Side-chain substitutions in a nanobody against Salmolysin

The target was Salmolysin, from Eubacteriales: MNPIDLIFISTKTMKAYEAFCQPVCKKFQLNQTSFDVLMFLANNPKYNTARDICEIRGIRTGIASVAVDFLVSNGYLLRQSDDIDRRIWRLLITEKSAPIIQEGRAVQQEFGKRLTHGISEEELAAYTQIIQKFKENILAITHNKKGELL

The starting nanobody, numbered sequentially rather than by an antibody scheme: QVQLQESGGGLVQAGGSLRLSCTTSGFTFLFSVLSWFRQAPGEEREFVGAIRLADRKTDYADSVKGRFTISRDNAKNTFYLQMNSLKTEDTAVYYCAKAFWVNDPDDPEVYTYWGQGTQVTVSS

The two are predicted to dock like this:
Amino acid sequence: MNPIDLIFISTKTMKAYEAFCQPVCKKFQLNQTSFDVLMFLANNPKYNTARDICEIRGIRTGIASVAVDFLVSNGYLLRQSDDIDRRIWRLLITEKSAPIIQEGRAVQQEFGKRLTHGISEEELAAYTQIIQKFKENILAITHNKKGELL
Amino acid sequence: QVQLQESGGGLVQAGGSLRLSCTTSGFTFLFSVLSWFRQAPGEEREFVGAIRLADRKTDYADSVKGRFTISRDNAKNTFYLQMNSLKTEDTAVYYCAKAFWVNDPDDPEVYTYWGQGTQVTVSS
């Protein structure tokens, strides 16, 4: 297998997911990034800072900031200072977001169902282990040590 | 539509065992997290345990570790909670639930689908 196939499949998976999201995004007048931020926060309530969005969801800082500002300005999110470290701003989902989250979860379920069509549980479990090893190796490749590239 | 239905609740003596079932219609989605929660009278809904279908990883609340086991029968679209060494404090209504794209399974707010619940009563 050519390693370029990993890059190709990752790109195509992202495009297919975004195509599935497009009707919800159009209905609620959201761009894809704002929808991605909202769904991340809804599905991961313990990770509700801008840093969490960037580090866990993998959205670039500037793009995430614009999406958060849009969601706050339109009443989908609220900013609240953290009780322990007041320099930390937490992002809270509002009731206005409920219809978007409901339809978004339905889209995510349908996408996942179609993506895994014809894949056995054994095959997916093996794939998941392989992906974890790739993550570890990628971190090692990008790690900047004395005498290494980068 | 996804529907969840629990069964297998009942009355059992302390130290006994019980197996709950959760039957799911349309469950072929392998990125799901399936969980058990419970609620005693006057208490908030409490996480019991979960299984992540993608990697078969299980998580359990500390109060049930070593006594409760989640398992699944792929052919029947059913997952189970095997409860051993039951205590009176295990008395509750037990709910199964399903979520997607979740890092932490122990928050009930991330779950999209819930069953109606089944009563488990543990007598001394």
């Amino acid at each position: 297998m050519n390693p370029i196939d990993l890059i190709f499949i990752s790109t195509k998976t992202m495009k297919a997911y975004e195509a599935f999201c497009q009707p919800v995004c159009k209905k609620f007048q959201l761009n894809q990034t704002s929808f991605d931020v909202l769904m991340f926060l809804a599905n991961n309530p313990k990770y509700n800072t801008a840093r969490d969005i960037c580090e866990i969801r993998g959205i670039r800082t500037g793009i995430a900031s614009v999406a958060v500002d849009f969601l706050v300005s339109n009443g989908y999110l609220l900013r609240q200072s953290d009780d322990i470290d007041r320099r930390i701003w937490r992002l809270l989902i509002t009731e206005k977001s409920a219809p978007i989250i409901q339809e978004g979860r339905a889209v995510q379920q349908e996408f996942g169902k179609r993506l895994t069509h014809g894949i056995s549980e054994e095959e997916l479990a093996a794939y998941t282990q392989i992906i974890q090893k790739f993550k570890e190796n990628i971190l090692a490749i990008t790690h900047n040590k004395k005498g290494e590239l980068l | 539509q996804v529907q969840l239905q629990e069964s297998g609740g009942g009355l059992v003596q302390a130290g006994g065992s019980l197996r709950l079932s959760c039957t799911t219609s349309g469950f072929t989605f392998l990125f799901s997290v399936l969980s058990w929660f419970r609620q005693a009278p006057g208490e908030e809904r409490e996480f019991v345990g979960a299984i992540r279908l993608a990697d078969r990883k299980t998580d359990y609340a500390d109060s049930v570790k070593g006594r409760f086991t989640i398992s699944r029968d792929n052919a029947k679209n059913t997952f189970y909670l095997q409860m051993n060494s039951l205590k009176t404090e295990d008395t509750a209504v037990y709910y199964c639930a399903k979520a997607f794209w979740v890092n932490d399974p122990d928050d009930p707010e991330v779950y999209t689908y819930w069953g109606q619940g089944t009563q488990v009563t543990v007598s001394s």

All structures and binding effects here, however believable, were predicted rather than measured.

The first variant, Y to E at position 113 in CDR3, ranked about level with the start, which remained the incumbent. The tyrosine had hydrogen-bonded to target Q109, whereas glutamate hardly reached it. That bond was apparently dispensable here, though a new contact between binder L30 and target I119 may have compensated.

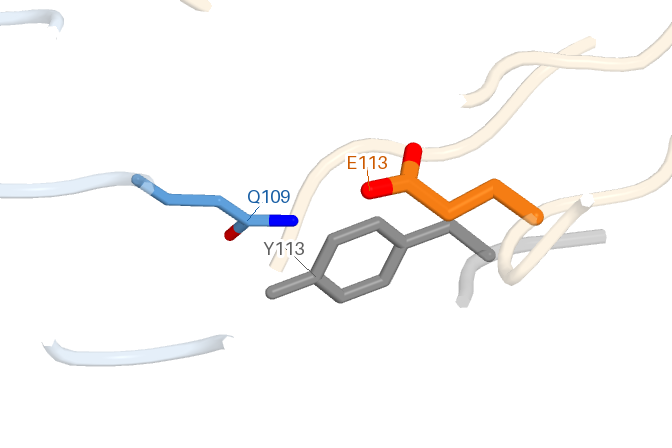
Y to E at position 113 beside target Q109, with the old side chain gray, the new one orange and the target blue. Dashes in these pictures mark polar contacts in a single prediction; the text follows the consensus of the predictions, so the two can differ.

A to F at position 54 in CDR2, with V to D at position 110 in CDR3, underperformed in silico. The backbone of A54 had hydrogen-bonded to target T128, and V110 had rested against target N43 and P45. The variant could not be placed reliably, so crowding by the ring and the cost of burying a charge were only possible explanations.

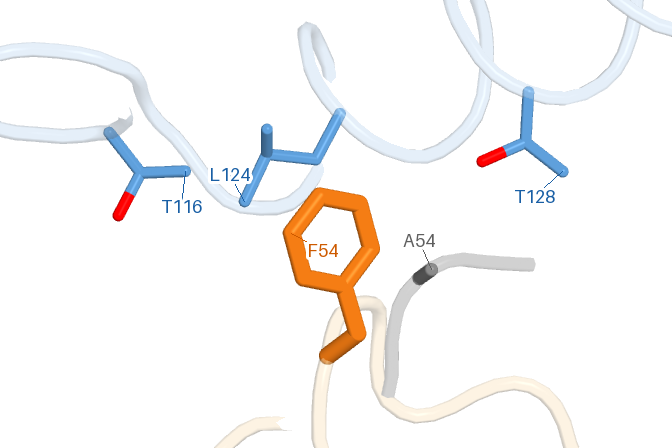
A to F at position 54, with target T116, L124 and T128.

With V to T at position 102 in CDR3, computed binding went up sharply, making this the incumbent. Valine had only grazed target N43 and N44. Threonine, similar in size but carrying a hydroxyl, hydrogen-bonded to the N43 backbone. Binder A54, F100 and N103 also gained contacts with target L124, Q108 and Y47, respectively, while binder W101 left target Y17 and Q108. The benefit may have come from this wider resettling as much as from the bond itself.

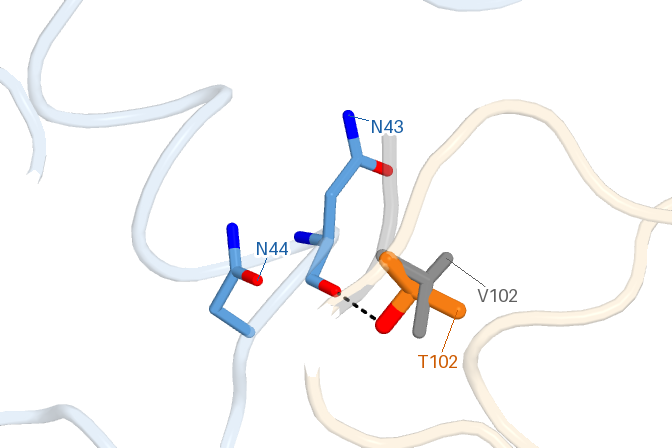
V to T at position 102, with target N43 and N44.

Two CDR3 substitutions, V to E at position 110 and Y to Q at position 113, ranked far below the new incumbent. No dependable binding mode emerged. V110 had lain against target N43 and P45, and Y113 had packed against and hydrogen-bonded to target Q109. A carboxylate plausibly suited the proline ring poorly, but neither substitution was isolated.

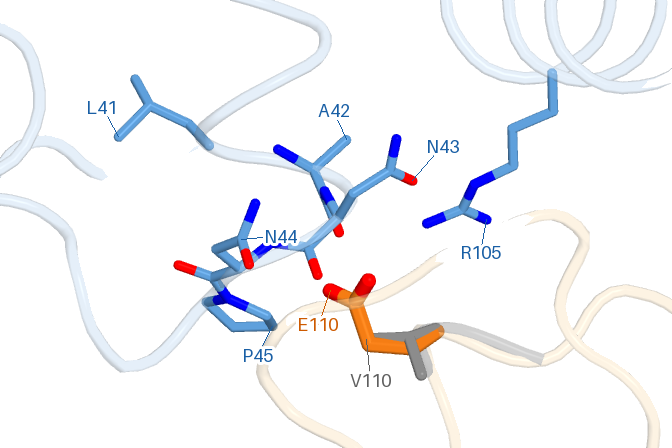
V to E at position 110, overlaid on the incumbent's pose, with target L41 through P45 and R105.

F to R at position 100 and D to Y at position 104, both in CDR3, were computed to be highly unfavorable together. F100 had leaned on target Q108, while D104 had fitted against the target loop from N44 to Y47 and hydrogen-bonded to the K46 backbone. A bulky ring might have disrupted that fit, although the variant's placement was too uncertain to tell.

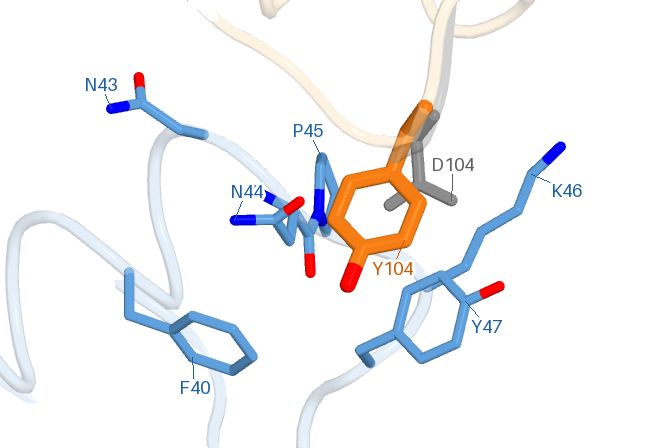
D to Y at position 104, overlaid on the incumbent's pose, with target F40 and N43 through Y47.

Combining R to N at position 56 in CDR2 with V to N at position 110 gave what was expected to be a much weaker binder. R56 had touched target A125, and V110 had covered target N43 and P45. There was no trustworthy model of the new contacts, but a short polar amide would offer less nonpolar surface at either site.

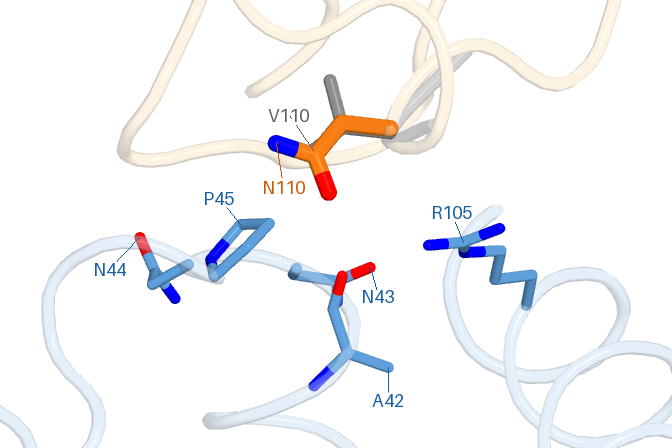
V to N at position 110, overlaid on the incumbent's pose, with target A42 through P45 and R105.

F to S at position 100, paired with D to M at position 104, sent computed binding down steeply. The binder's orientation was left unresolved. Serine probably could not replace the ring against target Q108, and methionine lacked the carboxylate that suited the target loop around K46. Either loss could have been responsible.

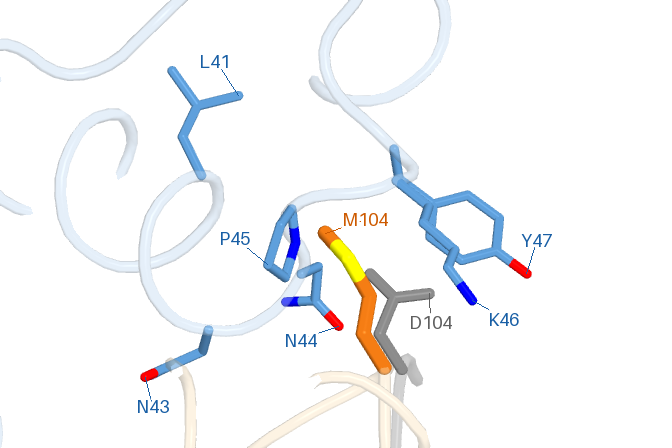
D to M at position 104, overlaid on the incumbent's pose, with target L41 and N43 through Y47.

L to R at position 30 in CDR1, with A to L at position 54, underperformed badly in silico. L30 had contacted target T116, I119, E121 and L124. Arginine kept L124 and hydrogen-bonded to the T116 and I119 backbones. Binder L54 lay against target L124 and T128 but lost the backbone hydrogen bond to T128. Binder F31 also came off target L115 and L124, and binder R56 off target A125, suggesting that the larger side chains displaced their neighbors.

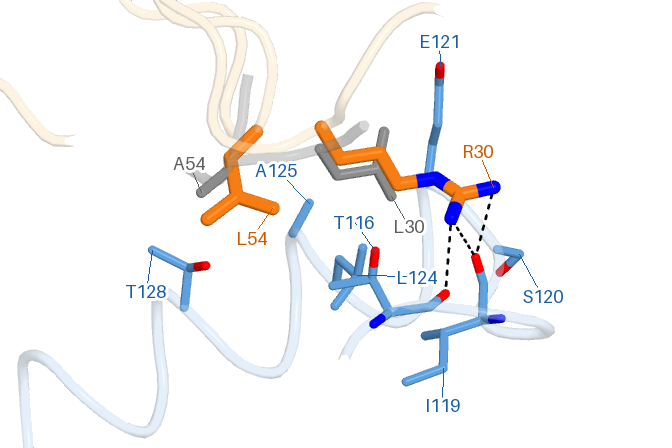
L to R at position 30 and A to L at position 54, with target residues including T116, I119, L124 and T128.

On its own, F to Y at position 31 in CDR1 ranked far lower. Phenylalanine had nestled against the target's helical residues L115, T116 and L124, but tyrosine held no lasting contact. Binder L30 and framework N74 both lost their interactions with target E121. The likely reason was that this largely nonpolar patch could not accommodate the added hydroxyl.

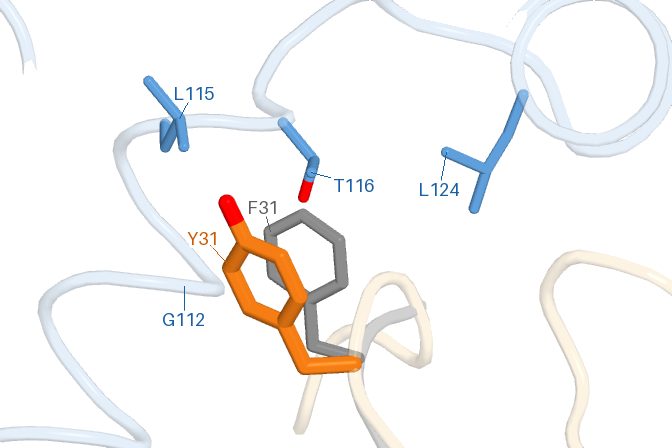
F to Y at position 31, with target G112, L115, T116 and L124.

D to I at position 104 was computed to be strongly unfavorable. It yielded no reliable complex, and this time there was no second substitution to share the blame. A branched hydrocarbon presumably could not reproduce aspartate's fit against target N44 to Y47 or its hydrogen bond to the K46 backbone.

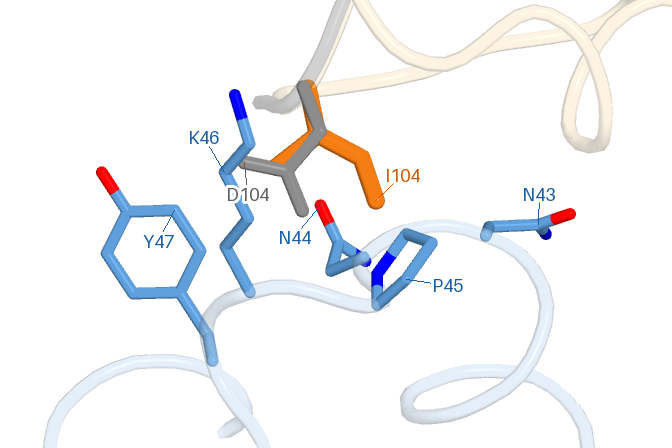
D to I at position 104, overlaid on the incumbent's pose, with target N43 through Y47.

F to W at position 100, with E to T at position 109 in CDR3, outperformed the incumbent in silico and replaced it. Where phenylalanine had contacted target Q108, the larger indole stretched along the helix over Q108, Q109 and G112. Binder residue 109 kept its backbone hydrogen bond to target R105, while binder F31 and R56 gained packing against target G112 and E122, respectively. The broader ring was a plausible contributor, but the gain belonged to the pair.

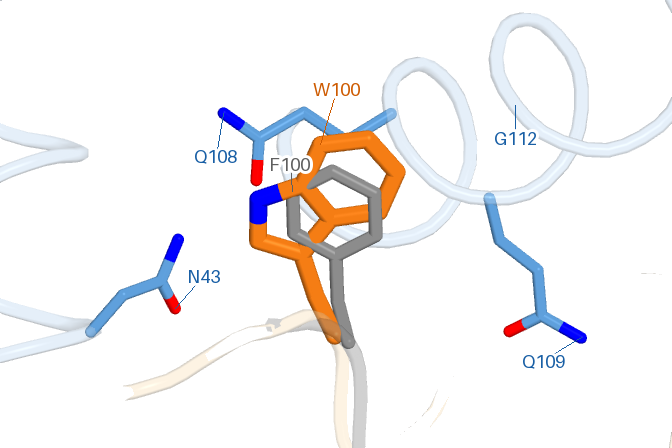
F to W at position 100, with target N43, Q108, Q109 and G112.

When F to Y at position 31 was combined with Y to H at position 111 in CDR3, computed binding went down. Y31 held on to target T116 and L124 but lost G112 and L115. Binder Y111 had merely brushed target R105, and histidine made no persistent contact. The result again fitted a preference for an unsubstituted ring at position 31.

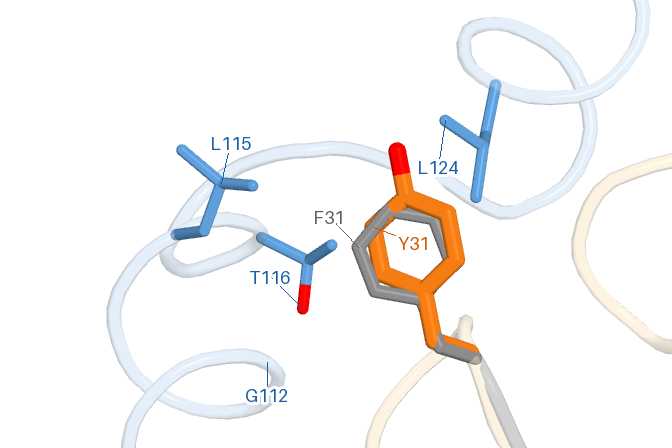
F to Y at position 31, with target G112, L115, T116 and L124.

The reversion T to V at position 102 left computed binding essentially unchanged, and threonine was retained. Valine rested against target N43 instead of hydrogen-bonding to its backbone. Binder W100 gained packing and a hydrogen bond with target R105, and binder W101 regained target Y17. Meanwhile binder F31 lost target G112, and binder R56 lost its packing on target E122 and A125. The hydroxyl's value apparently depended on the surrounding sequence.

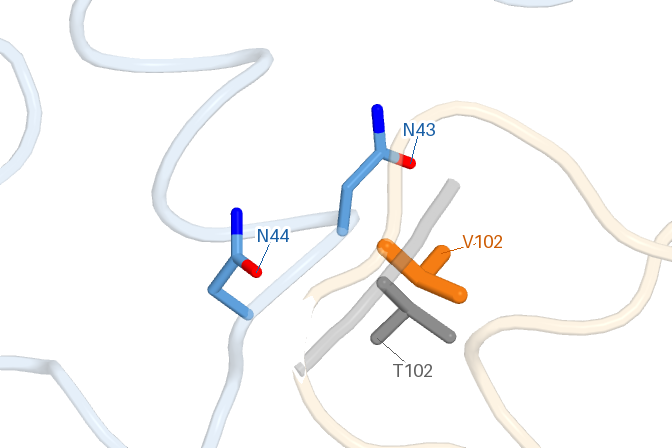
T to V at position 102, with target N43 and N44.

A variant carrying L to I at position 30 and T to V at position 109 was expected to be a weaker binder. Isoleucine kept only target L124 among leucine's partners, while V109 preserved the backbone bond to target R105 and added target P45. Binder F29 lost target K113, and binder F31 lost target G112 and L115. Disturbance of these CDR1 neighbors may have mattered more than the packing at position 30 itself.

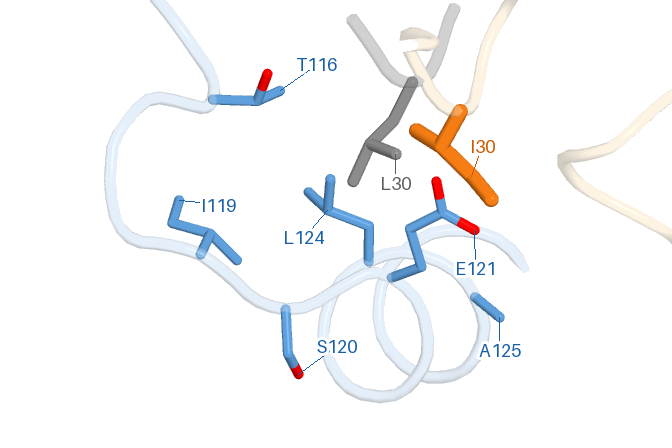
L to I at position 30, with target residues including T116, I119, E121 and L124.

D to G at position 104 plus D to W at position 107 in CDR3 ranked much lower. Glycine removed the side chain that had fitted the target's N44 to Y47 loop, and tryptophan added bulk where D107 had met target P45. No convincing pose was found, as with the other replacements of D104.

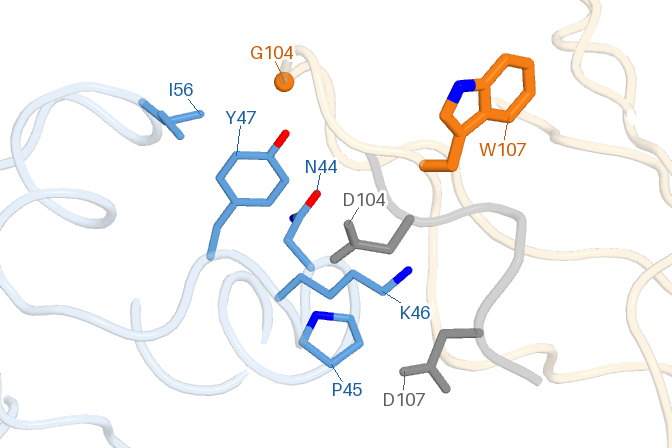
D to G at position 104 and D to W at position 107, overlaid on the incumbent's pose, with target N44 through Y47 and I56.

T to L at position 102 drove computed binding far down. Threonine had hydrogen-bonded to the backbone of target N43, and the leucine variant could not be positioned with confidence. Since valine had been tolerated in the same background, size or shape was a likelier problem than the missing hydroxyl.

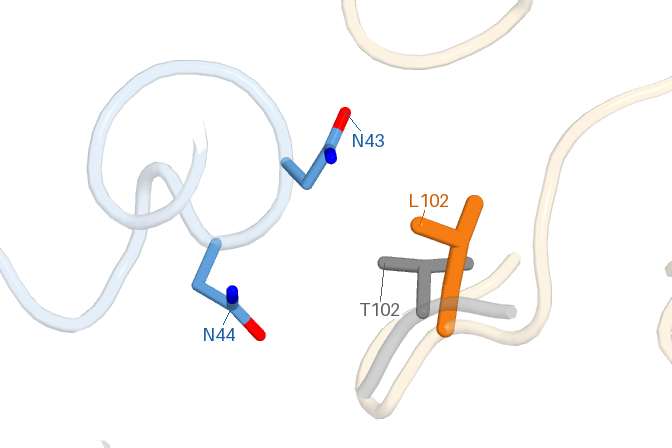
T to L at position 102, with target N43 and N44.

L to G at position 30, together with N to L at position 103 in CDR3, was computed to be favorable and became the incumbent. L103 gave up asparagine's side-chain hydrogen bond to target N44 but kept the backbone one, and its packing spread from target Y47 to include N44 and I56. G30 only skimmed target T116 and L124, binder F29 left target Q109 and K113, and binder Y113 lost its hydrogen bond to Q109. New nonpolar packing may have outweighed these losses, or glycine may have relaxed CDR1; the two effects were not separated.

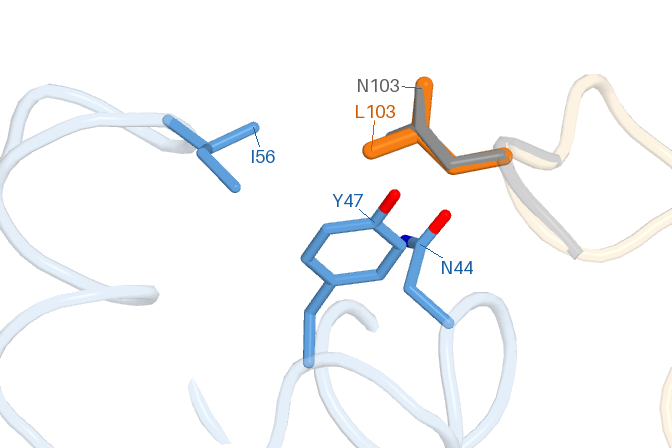
N to L at position 103, with target N44, Y47 and I56.

In CDR1, F to W at position 27 and T to D at position 28 ranked about the same as the incumbent and were not kept. Both original residues had been at the edge of contact with target K113. Tryptophan settled against that lysine, while aspartate found no stable partner despite its complementary charge.

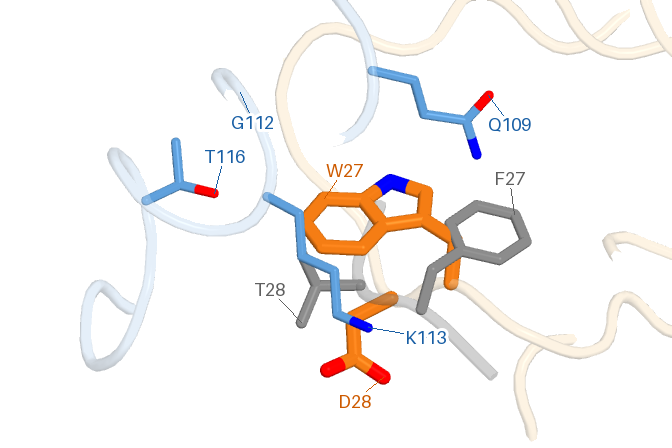
F to W at position 27 and T to D at position 28, with target Q109, G112, K113 and T116.

The best design overall ranked far higher than the start. It carried L to G at position 30, F to W at position 100, V to T at position 102, N to L at position 103 and E to T at position 109.

Its sequence was: QVQLQESGGGLVQAGGSLRLSCTTSGFTFGFSVLSWFRQAPGEEREFVGAIRLADRKTDYADSVKGRFTISRDNAKNTFYLQMNSLKTEDTAVYYCAKAWWTLDPDDPTVYTYWGQGTQVTVSS

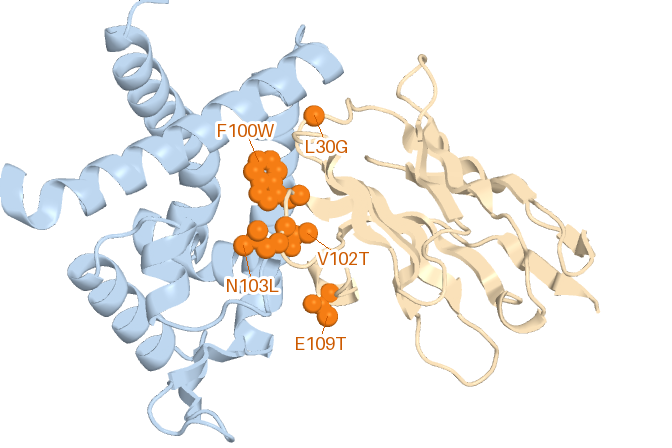
The final complex, with the target pale blue, the binder pale orange and side chains that differ from the start as orange spheres.

The predictions favored a binder that engaged both the target's helical surface and its N44 to Y47 loop. On the helices, they favored aromatic rings: phenylalanine at binder position 31 against target G112, L115, T116 and L124, and tryptophan at position 100 along target Q108, Q109 and G112. Nearby, the small binder A54 made a backbone hydrogen bond to target T128, and binder R56 and framework R72 formed salt bridges with target E122 and E121, respectively.

At the loop, the clearest preference was for aspartate at binder position 104, with binder D106 pairing with target K46 alongside it. The predictions also favored a small branched residue, threonine or valine, at position 102 and a nonpolar valine at 110 against target N43 and P45. Leucine at 103 was favored jointly with glycine at 30, as was tryptophan at 100 with threonine at 109.

The substitutions to avoid, by these predictions, were tyrosine at binder position 31, leucine at 102 and every tested replacement of D104. On evidence from paired substitutions only, they also included bulky residues at 54, acidic or polar ones at 110, and loss of the aromatic ring at 100.